# Editing a minibinder against an Amycolatopsis anti-sigma regulatory factor

A tyrosine stood out on the helical face of this target, an anti-sigma regulatory factor from Amycolatopsis, amid aliphatic side chains and scattered charges. The starting design, an 84-residue minibinder, laid its first two helices against that face. All structures and binding effects here came from prediction and are plausible estimates, not measurements.

Target sequence: MRSAFEELVPALAGEVALLRRKLRGWLDALPLDPNSKDDITIATYEAMANTAVHAYPGRQGWVRLYADWAGDAISVTVTDTGDGIPATRSRADKPPSGGRGLSLIDEVTDQMTVETGAHGTRVAMVWRPAALRQNTAS

Starting binder: NAKQRFLTDMPTEQKEYLEEFIERSERRDKGGDSAEDRRQRRIRRVVRAPLKDLDKAEELMEKAEKSDDPDEIEKLEEEAAKLM

Each mutant was made from, and compared with, the best design so far. Residues belong to the binder unless marked as the target's.

## Met10 to Phe, Ser25 to Arg, Pro50 to Glu

In helix 1, Met10 lay against target Ala13, Ala49, Ala52 and Val53, while Ser25 had no steady partner. Pro50, in helix 2, touched target Arg100. The bottom line was poorer predicted binding. The binder shifted, leaving Phe10 and Arg25 unengaged and Glu50 near target Glu46, where like charges may have repelled.

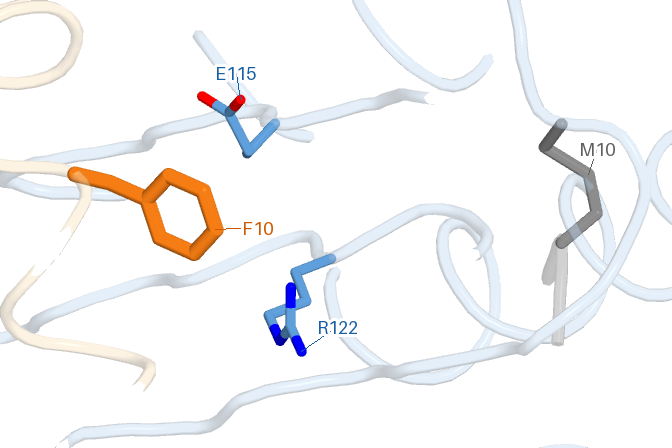
Met10 to Phe near target Glu115 and Arg122, with the old binder overlaid on the new pose (old side chain gray, new orange, target blue). Only one of the repeated predictions is pictured each time, with dashes for its possible hydrogen bonds; only those that persist from model to model count as bonds in the text.

## Arg24 to Tyr, Ile43 to Ala, Lys82 to Gly

Arg24 paired with target Asp38 but sat near the target's own Arg24. Ile43 touched target Val108, and Lys82, in helix 3, was unengaged. The prediction flagged a possible large affinity loss. No reliable pose emerged, perhaps because alanine offered less hydrophobic surface or glycine loosened its helix.

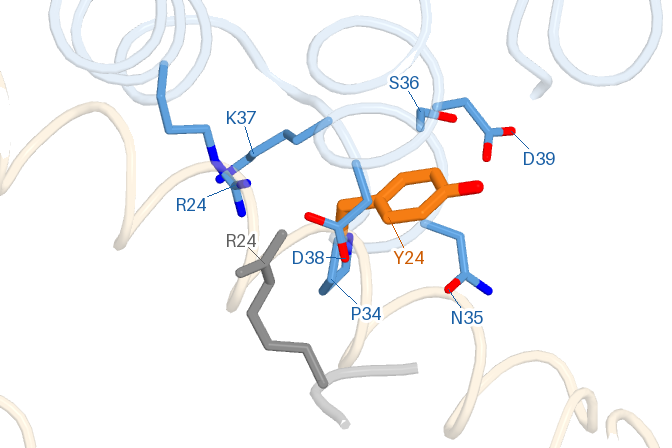
Arg24 to Tyr, overlaid on the earlier pose near target Arg24 and Asp38.

## Leu18 to Ala, Gln40 to Lys, Leu54 to Gly

Leu18 rested on target Ile42, Gln40 met target Asn35, and Leu54 grazed target Arg100. With these edits, predicted binding weakened sharply. The binder could not be placed with confidence. Removing two leucines may have cost both interface packing and fold stability.

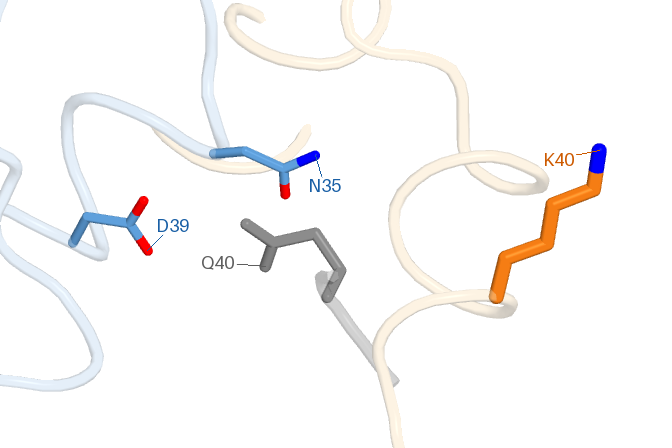
Gln40 to Lys, overlaid on the earlier pose near target Asn35 and Asp39.

## Asp9 to Glu, Arg39 to Leu, Ala49 to Asn

Asp9 brushed target Ala13, Arg39 formed a salt bridge from helix 2 to target Asp39, and Ala49 had no lasting contact. When these edits went in, computed affinity fell steeply. The pose was uncertain, though leucine's inability to pair with aspartate was a plausible contributor.

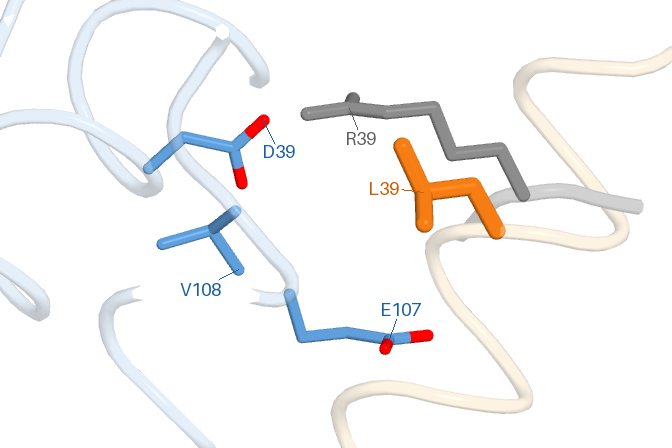
Arg39 to Leu, with target Asp39, Glu107 and Val108.

## Tyr17 to Ala, Ala49 to Tyr, Pro50 to Glu

Tyr17 reached from helix 1 to target Arg20, Ile42 and Tyr45. Ala49 was unengaged, and Pro50 touched target Arg100. The net result was poorer modelled binding. In an altered pose, Ala17 and Tyr49 had no steady partners. Glu50 touched target Ile42 and paired with target Arg100, but lay near target Glu46. Losing the broad ring at 17 may have outweighed the new salt bridge.

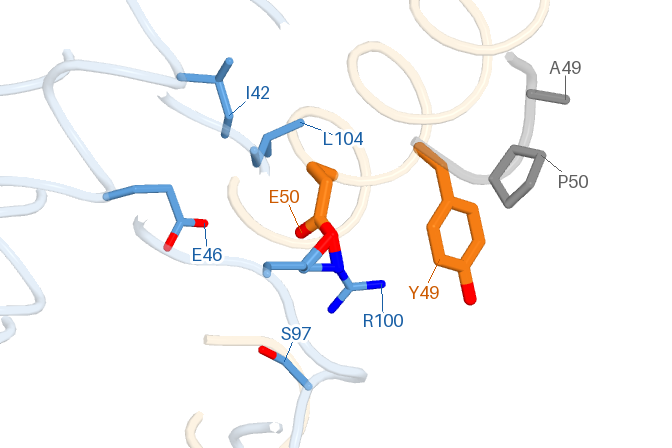
Pro50 to Glu and Ala49 to Tyr in the new pose, with target Ile42, Glu46 and Arg100.

## Tyr17 to Trp, Ala49 to Phe, Asp53 to Asn

Of these positions, only Tyr17 engaged the target, at its Arg20, Ile42 and Tyr45. The model flagged a possible steep drop in affinity. It gave no dependable pose, so contacts could not show whether tryptophan's bulk was responsible.

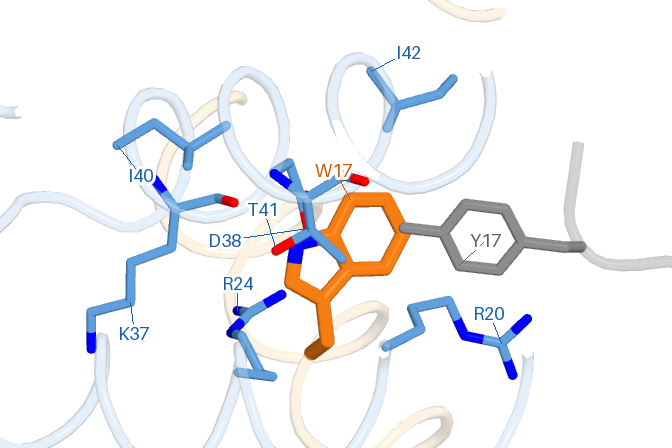
Tyr17 to Trp, overlaid on the earlier pose near target Arg20, Thr41 and Ile42.

## Met10 to Phe, Arg24 to Ala, Pro50 to Glu

Met10 covered the target's alanine-rich patch, Arg24 lay by target Asp38 and Arg24, and Pro50 met target Arg100. With these edits, predicted binding improved, and all three were carried forward.

Phe10 touched target Ala13, Ala24 was unengaged, and Glu50 sat near target Glu46. Tyr17 gained target Thr41 and Asp53 paired with target Arg100, while Glu13 lost its salt bridge to target Arg20. Phe10 and Glu50 had fared worse alongside Arg25, so the difference lay at position 24 or 25. Relief of arginine repulsion was plausible, although it had not rescued the Tyr24 mutant.

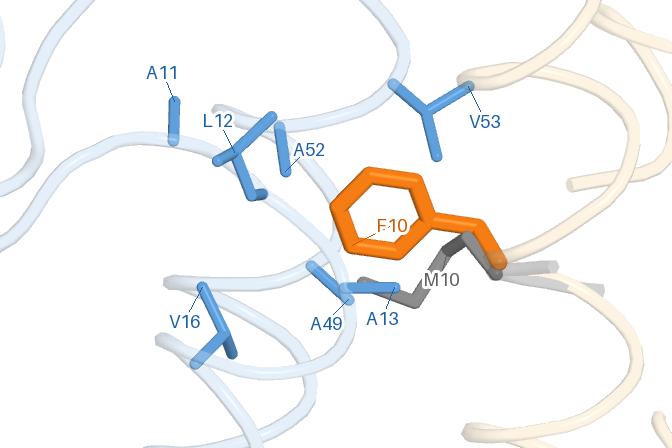
Met10 to Phe, with target Ala13, Ala49, Ala52 and Val53.

## Leu18 to Met, Phe21 to Asn, Asp53 to Ser

Leu18 and Phe21 shared target Ile42, Phe21 also touched target Asp38, and Asp53 paired with target Arg100. Once these edits were made, expected affinity fell far below that of the best design so far. The binder moved and all three positions disengaged, possibly because polar asparagine made a poor cover for isoleucine.

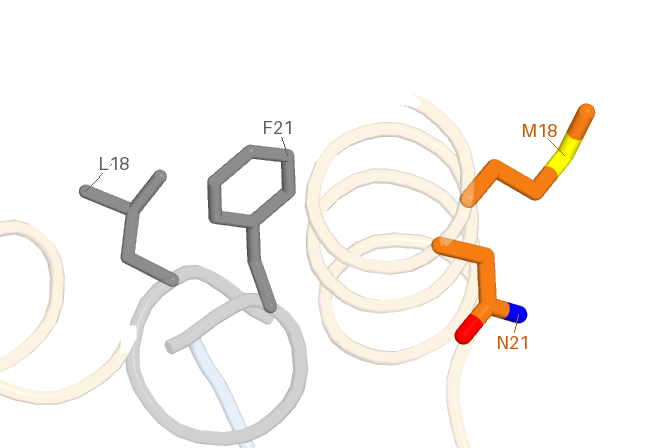
Leu18 to Met and Phe21 to Asn in the new pose, with no target residue close enough to draw.

## Gln14 to Glu, Tyr17 to Gln, Leu18 to Arg

Gln14 and Tyr17 lay against target Tyr45. Tyr17 also hydrogen-bonded to the backbone of target Ile42, a residue Leu18 touched. The upshot was poorer predicted binding. The pose changed and none of the new residues held a contact, suggesting that polar and charged groups suited this hydrophobic stretch badly.

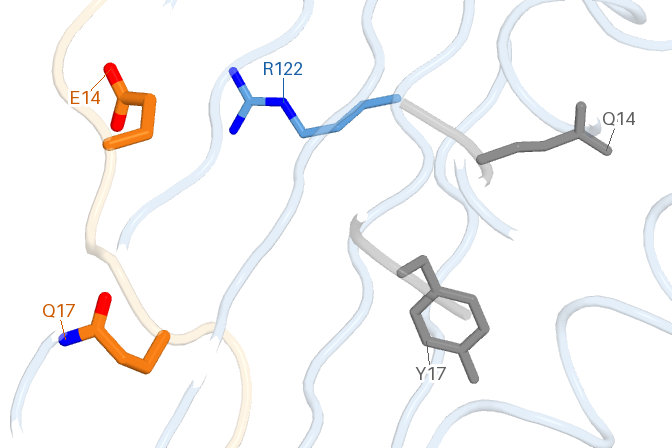
Tyr17 to Gln and Gln14 to Glu in the new pose, with target Arg122.

## Lys3 to Tyr, Gln40 to Gly, Glu59 to Ala

Lys3, at the start of helix 1, only skimmed target Gly58. Gln40 touched target Asn35, and Glu59 had no partner. The prediction flagged a possible affinity gain, and this mutant became the best design so far.

Tyr3 hydrogen-bonded to the backbone of target Val53 and lay along the target loop from Tyr56 to Arg59. Gly40 and Ala59 made no steady contacts. A flat ring with a hydroxyl anchor was the likeliest source of the gain, though no mutant isolated it.

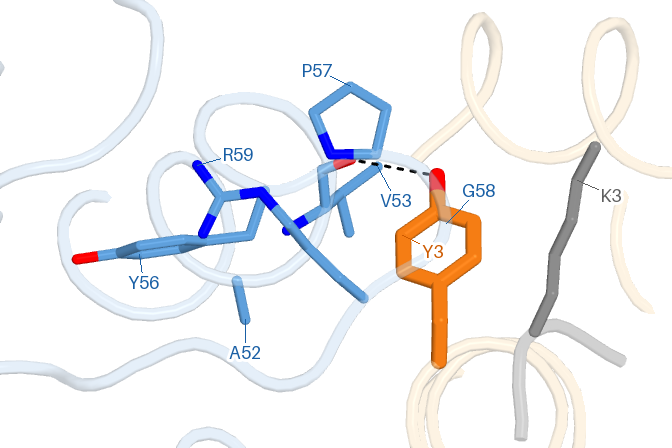
Lys3 to Tyr, with target Val53 and Tyr56 through Arg59.

## Ser25 to Arg, Arg28 to Ala, Val46 to Met

Ser25 was unengaged, Arg28 hydrogen-bonded to target Asn35 and paired with target Asp38, and Val46 touched target Leu104. With these edits, modelled binding weakened greatly. No trustworthy pose remained. Losing Arg28's polar links or crowding position 46 could have contributed, as could Arg25, which had appeared in another weaker mutant.

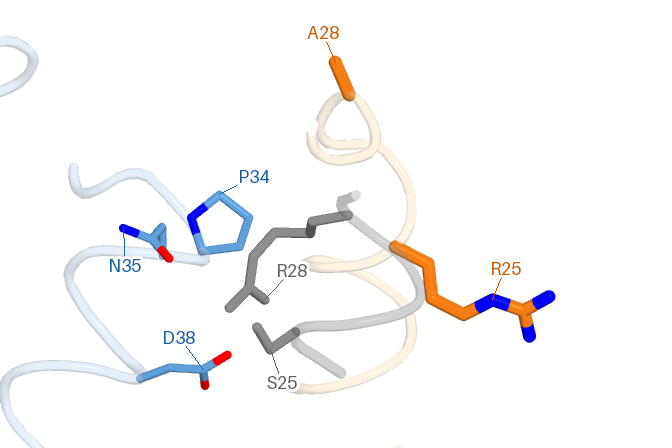
Arg28 to Ala and Ser25 to Arg, overlaid on the earlier pose near target Pro34, Asn35 and Asp38.

## Phe21 to Asp, Glu50 to Lys, Asp53 to Glu

Phe21 covered target Asp38 and Ile42, Glu50 sat near target Glu46, and Asp53 paired with target Arg100. When the binder took these edits, predicted affinity fell sharply. In a different pose, Lys50 touched target Ile42 and Leu104, while Asp21 and Glu53 were unengaged. Replacing a ring with an acid beside target Asp38 probably traded packing for repulsion.

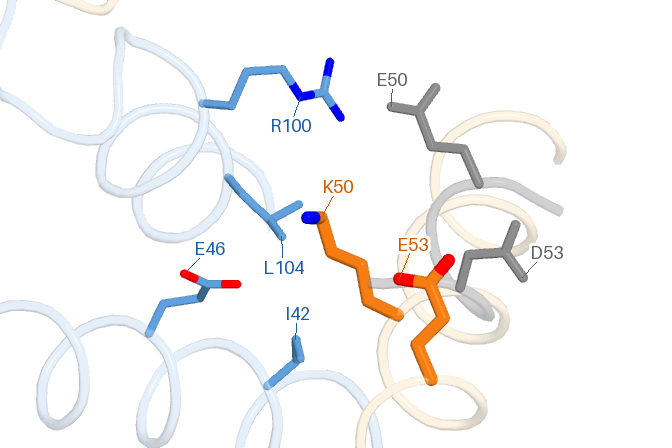
Glu50 to Lys and Asp53 to Glu in the new pose, with target Ile42, Glu46, Arg100 and Leu104.

## Tyr3 to Asn, Leu7 to Lys, Leu18 to Gln

Tyr3 lined the target loop, Leu7 brushed target Val53, and Leu18 met target Ile42. The bottom line was much poorer computed binding. The binder repositioned with none of the three in steady contact, consistent with helix 1 losing too much nonpolar surface.

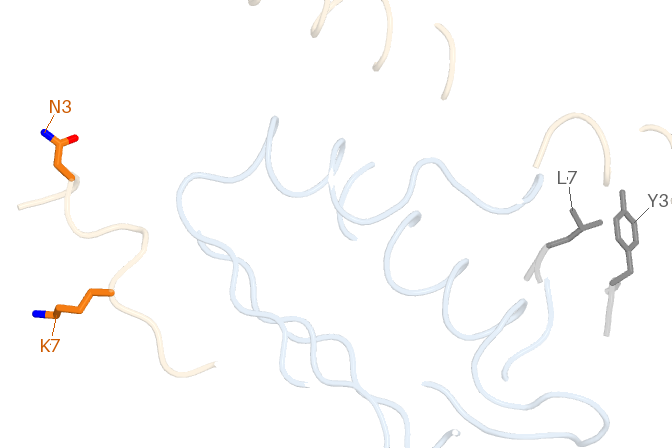
Tyr3 to Asn and Leu7 to Lys in the new pose, with no target residue within drawing range.

## Ala2 to Met, Arg28 to Leu, Arg42 to Tyr

Ala2 touched target Gln60, while Arg28 and Arg42 formed salt bridges to target Asp38 and Glu107, respectively. The model flagged a possible affinity loss. Met2 added target Leu12, Leu28 lay on target Pro34 and Asn35, and Tyr42 rested against target Glu107. This packing apparently could not replace the charge pairs.

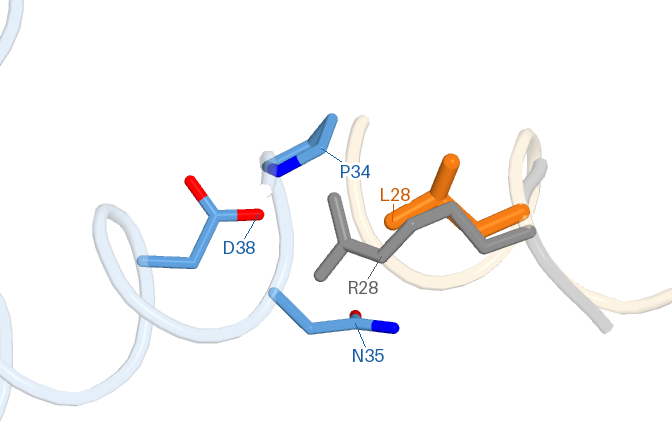
Arg28 to Leu, with target Pro34, Asn35 and Asp38.

## Tyr3 to Phe, Glu13 to Lys, Arg39 to Asn

Tyr3 bonded to the backbone of target Val53, Glu13 grazed target Ala13, Ala17 and Tyr45, and Arg39 paired with target Asp39. With these edits, predicted binding weakened greatly. Lys13 touched target Ala13 and Gly14, but Phe3 and Asn39 held no contacts. The missing hydroxyl and the broken salt bridge may both have mattered.

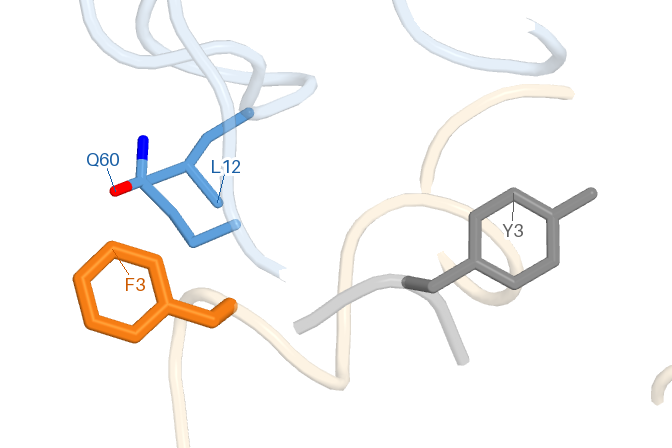
Tyr3 to Phe in the new pose, with target Leu12 and Gln60.

## Tyr17 to Met, Asp53 to Glu, Ala81 to Ser

Tyr17 contacted target Arg20, Thr41, Ile42 and Tyr45, Asp53 paired with target Arg100, and Ala81 skimmed target Val53 and His54. When these edits went in, expected affinity fell steeply. Met17 kept most of the packing but lost target Thr41 and the backbone hydrogen bond. Glu53 touched target Arg100 without a salt bridge, and Ser81 stayed marginal. Similar side chains apparently could not reproduce the polar geometry.

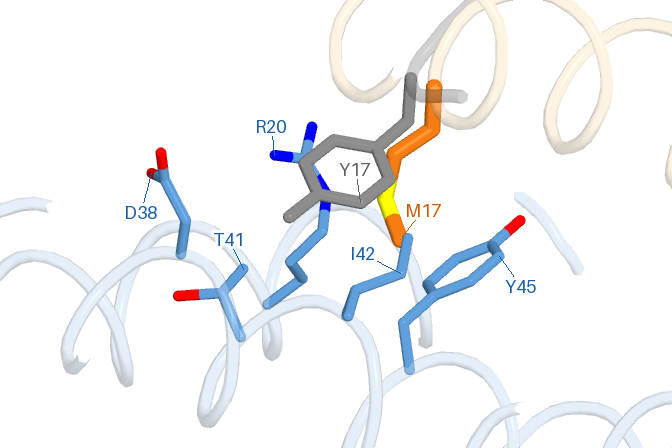
Tyr17 to Met, with target Arg20, Thr41, Ile42 and Tyr45.

## The final design and what the target favored

The best design overall combined Lys3 to Tyr, Met10 to Phe, Arg24 to Ala, Gln40 to Gly, Pro50 to Glu and Glu59 to Ala. It was predicted to bind far better than the start, with a confidently modelled interface.

Final binder: NAYQRFLTDFPTEQKEYLEEFIEASERRDKGGDSAEDRRGRRIRRVVRAELKDLDKAEALMEKAEKSDDPDEIEKLEEEAAKLM

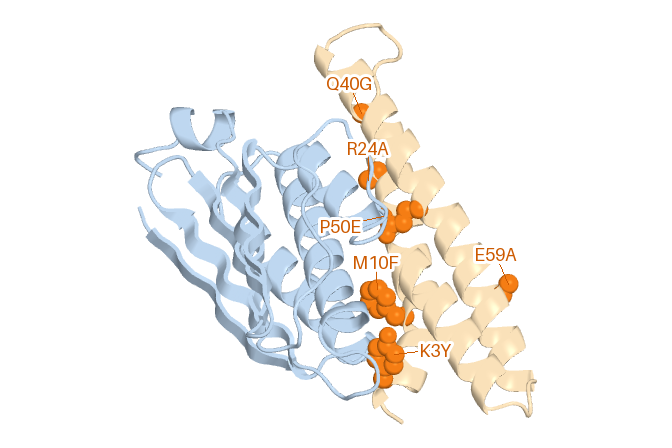
The final complex, with the target pale blue, the binder pale orange and side chains changed from the start as orange spheres.

Because edits came in groups, preferences at single positions remained inferences. Along helix 1, the predictions favored tyrosines at 3 and 17, each combining ring packing with a hydrogen bond to the target backbone. They also favored hydrophobic Leu18 and Phe21 over target Ile42. Phe6 and Phe10 covered the target's alanine-rich patch, while Ile43, Val46 and Val47 in helix 2 covered target Leu104 and Val108.

Around that core, the predictions favored complementary charges: arginines at 28, 39 and 42 facing target Asp38, Asp39 and Glu107, and aspartate at 53 facing target Arg100. Small, neutral alanine was accommodated at 24. They disfavored mutants that replaced either tyrosine, even conservatively, put small or polar residues at 18 or 21, or gave up those salt bridges for packing alone.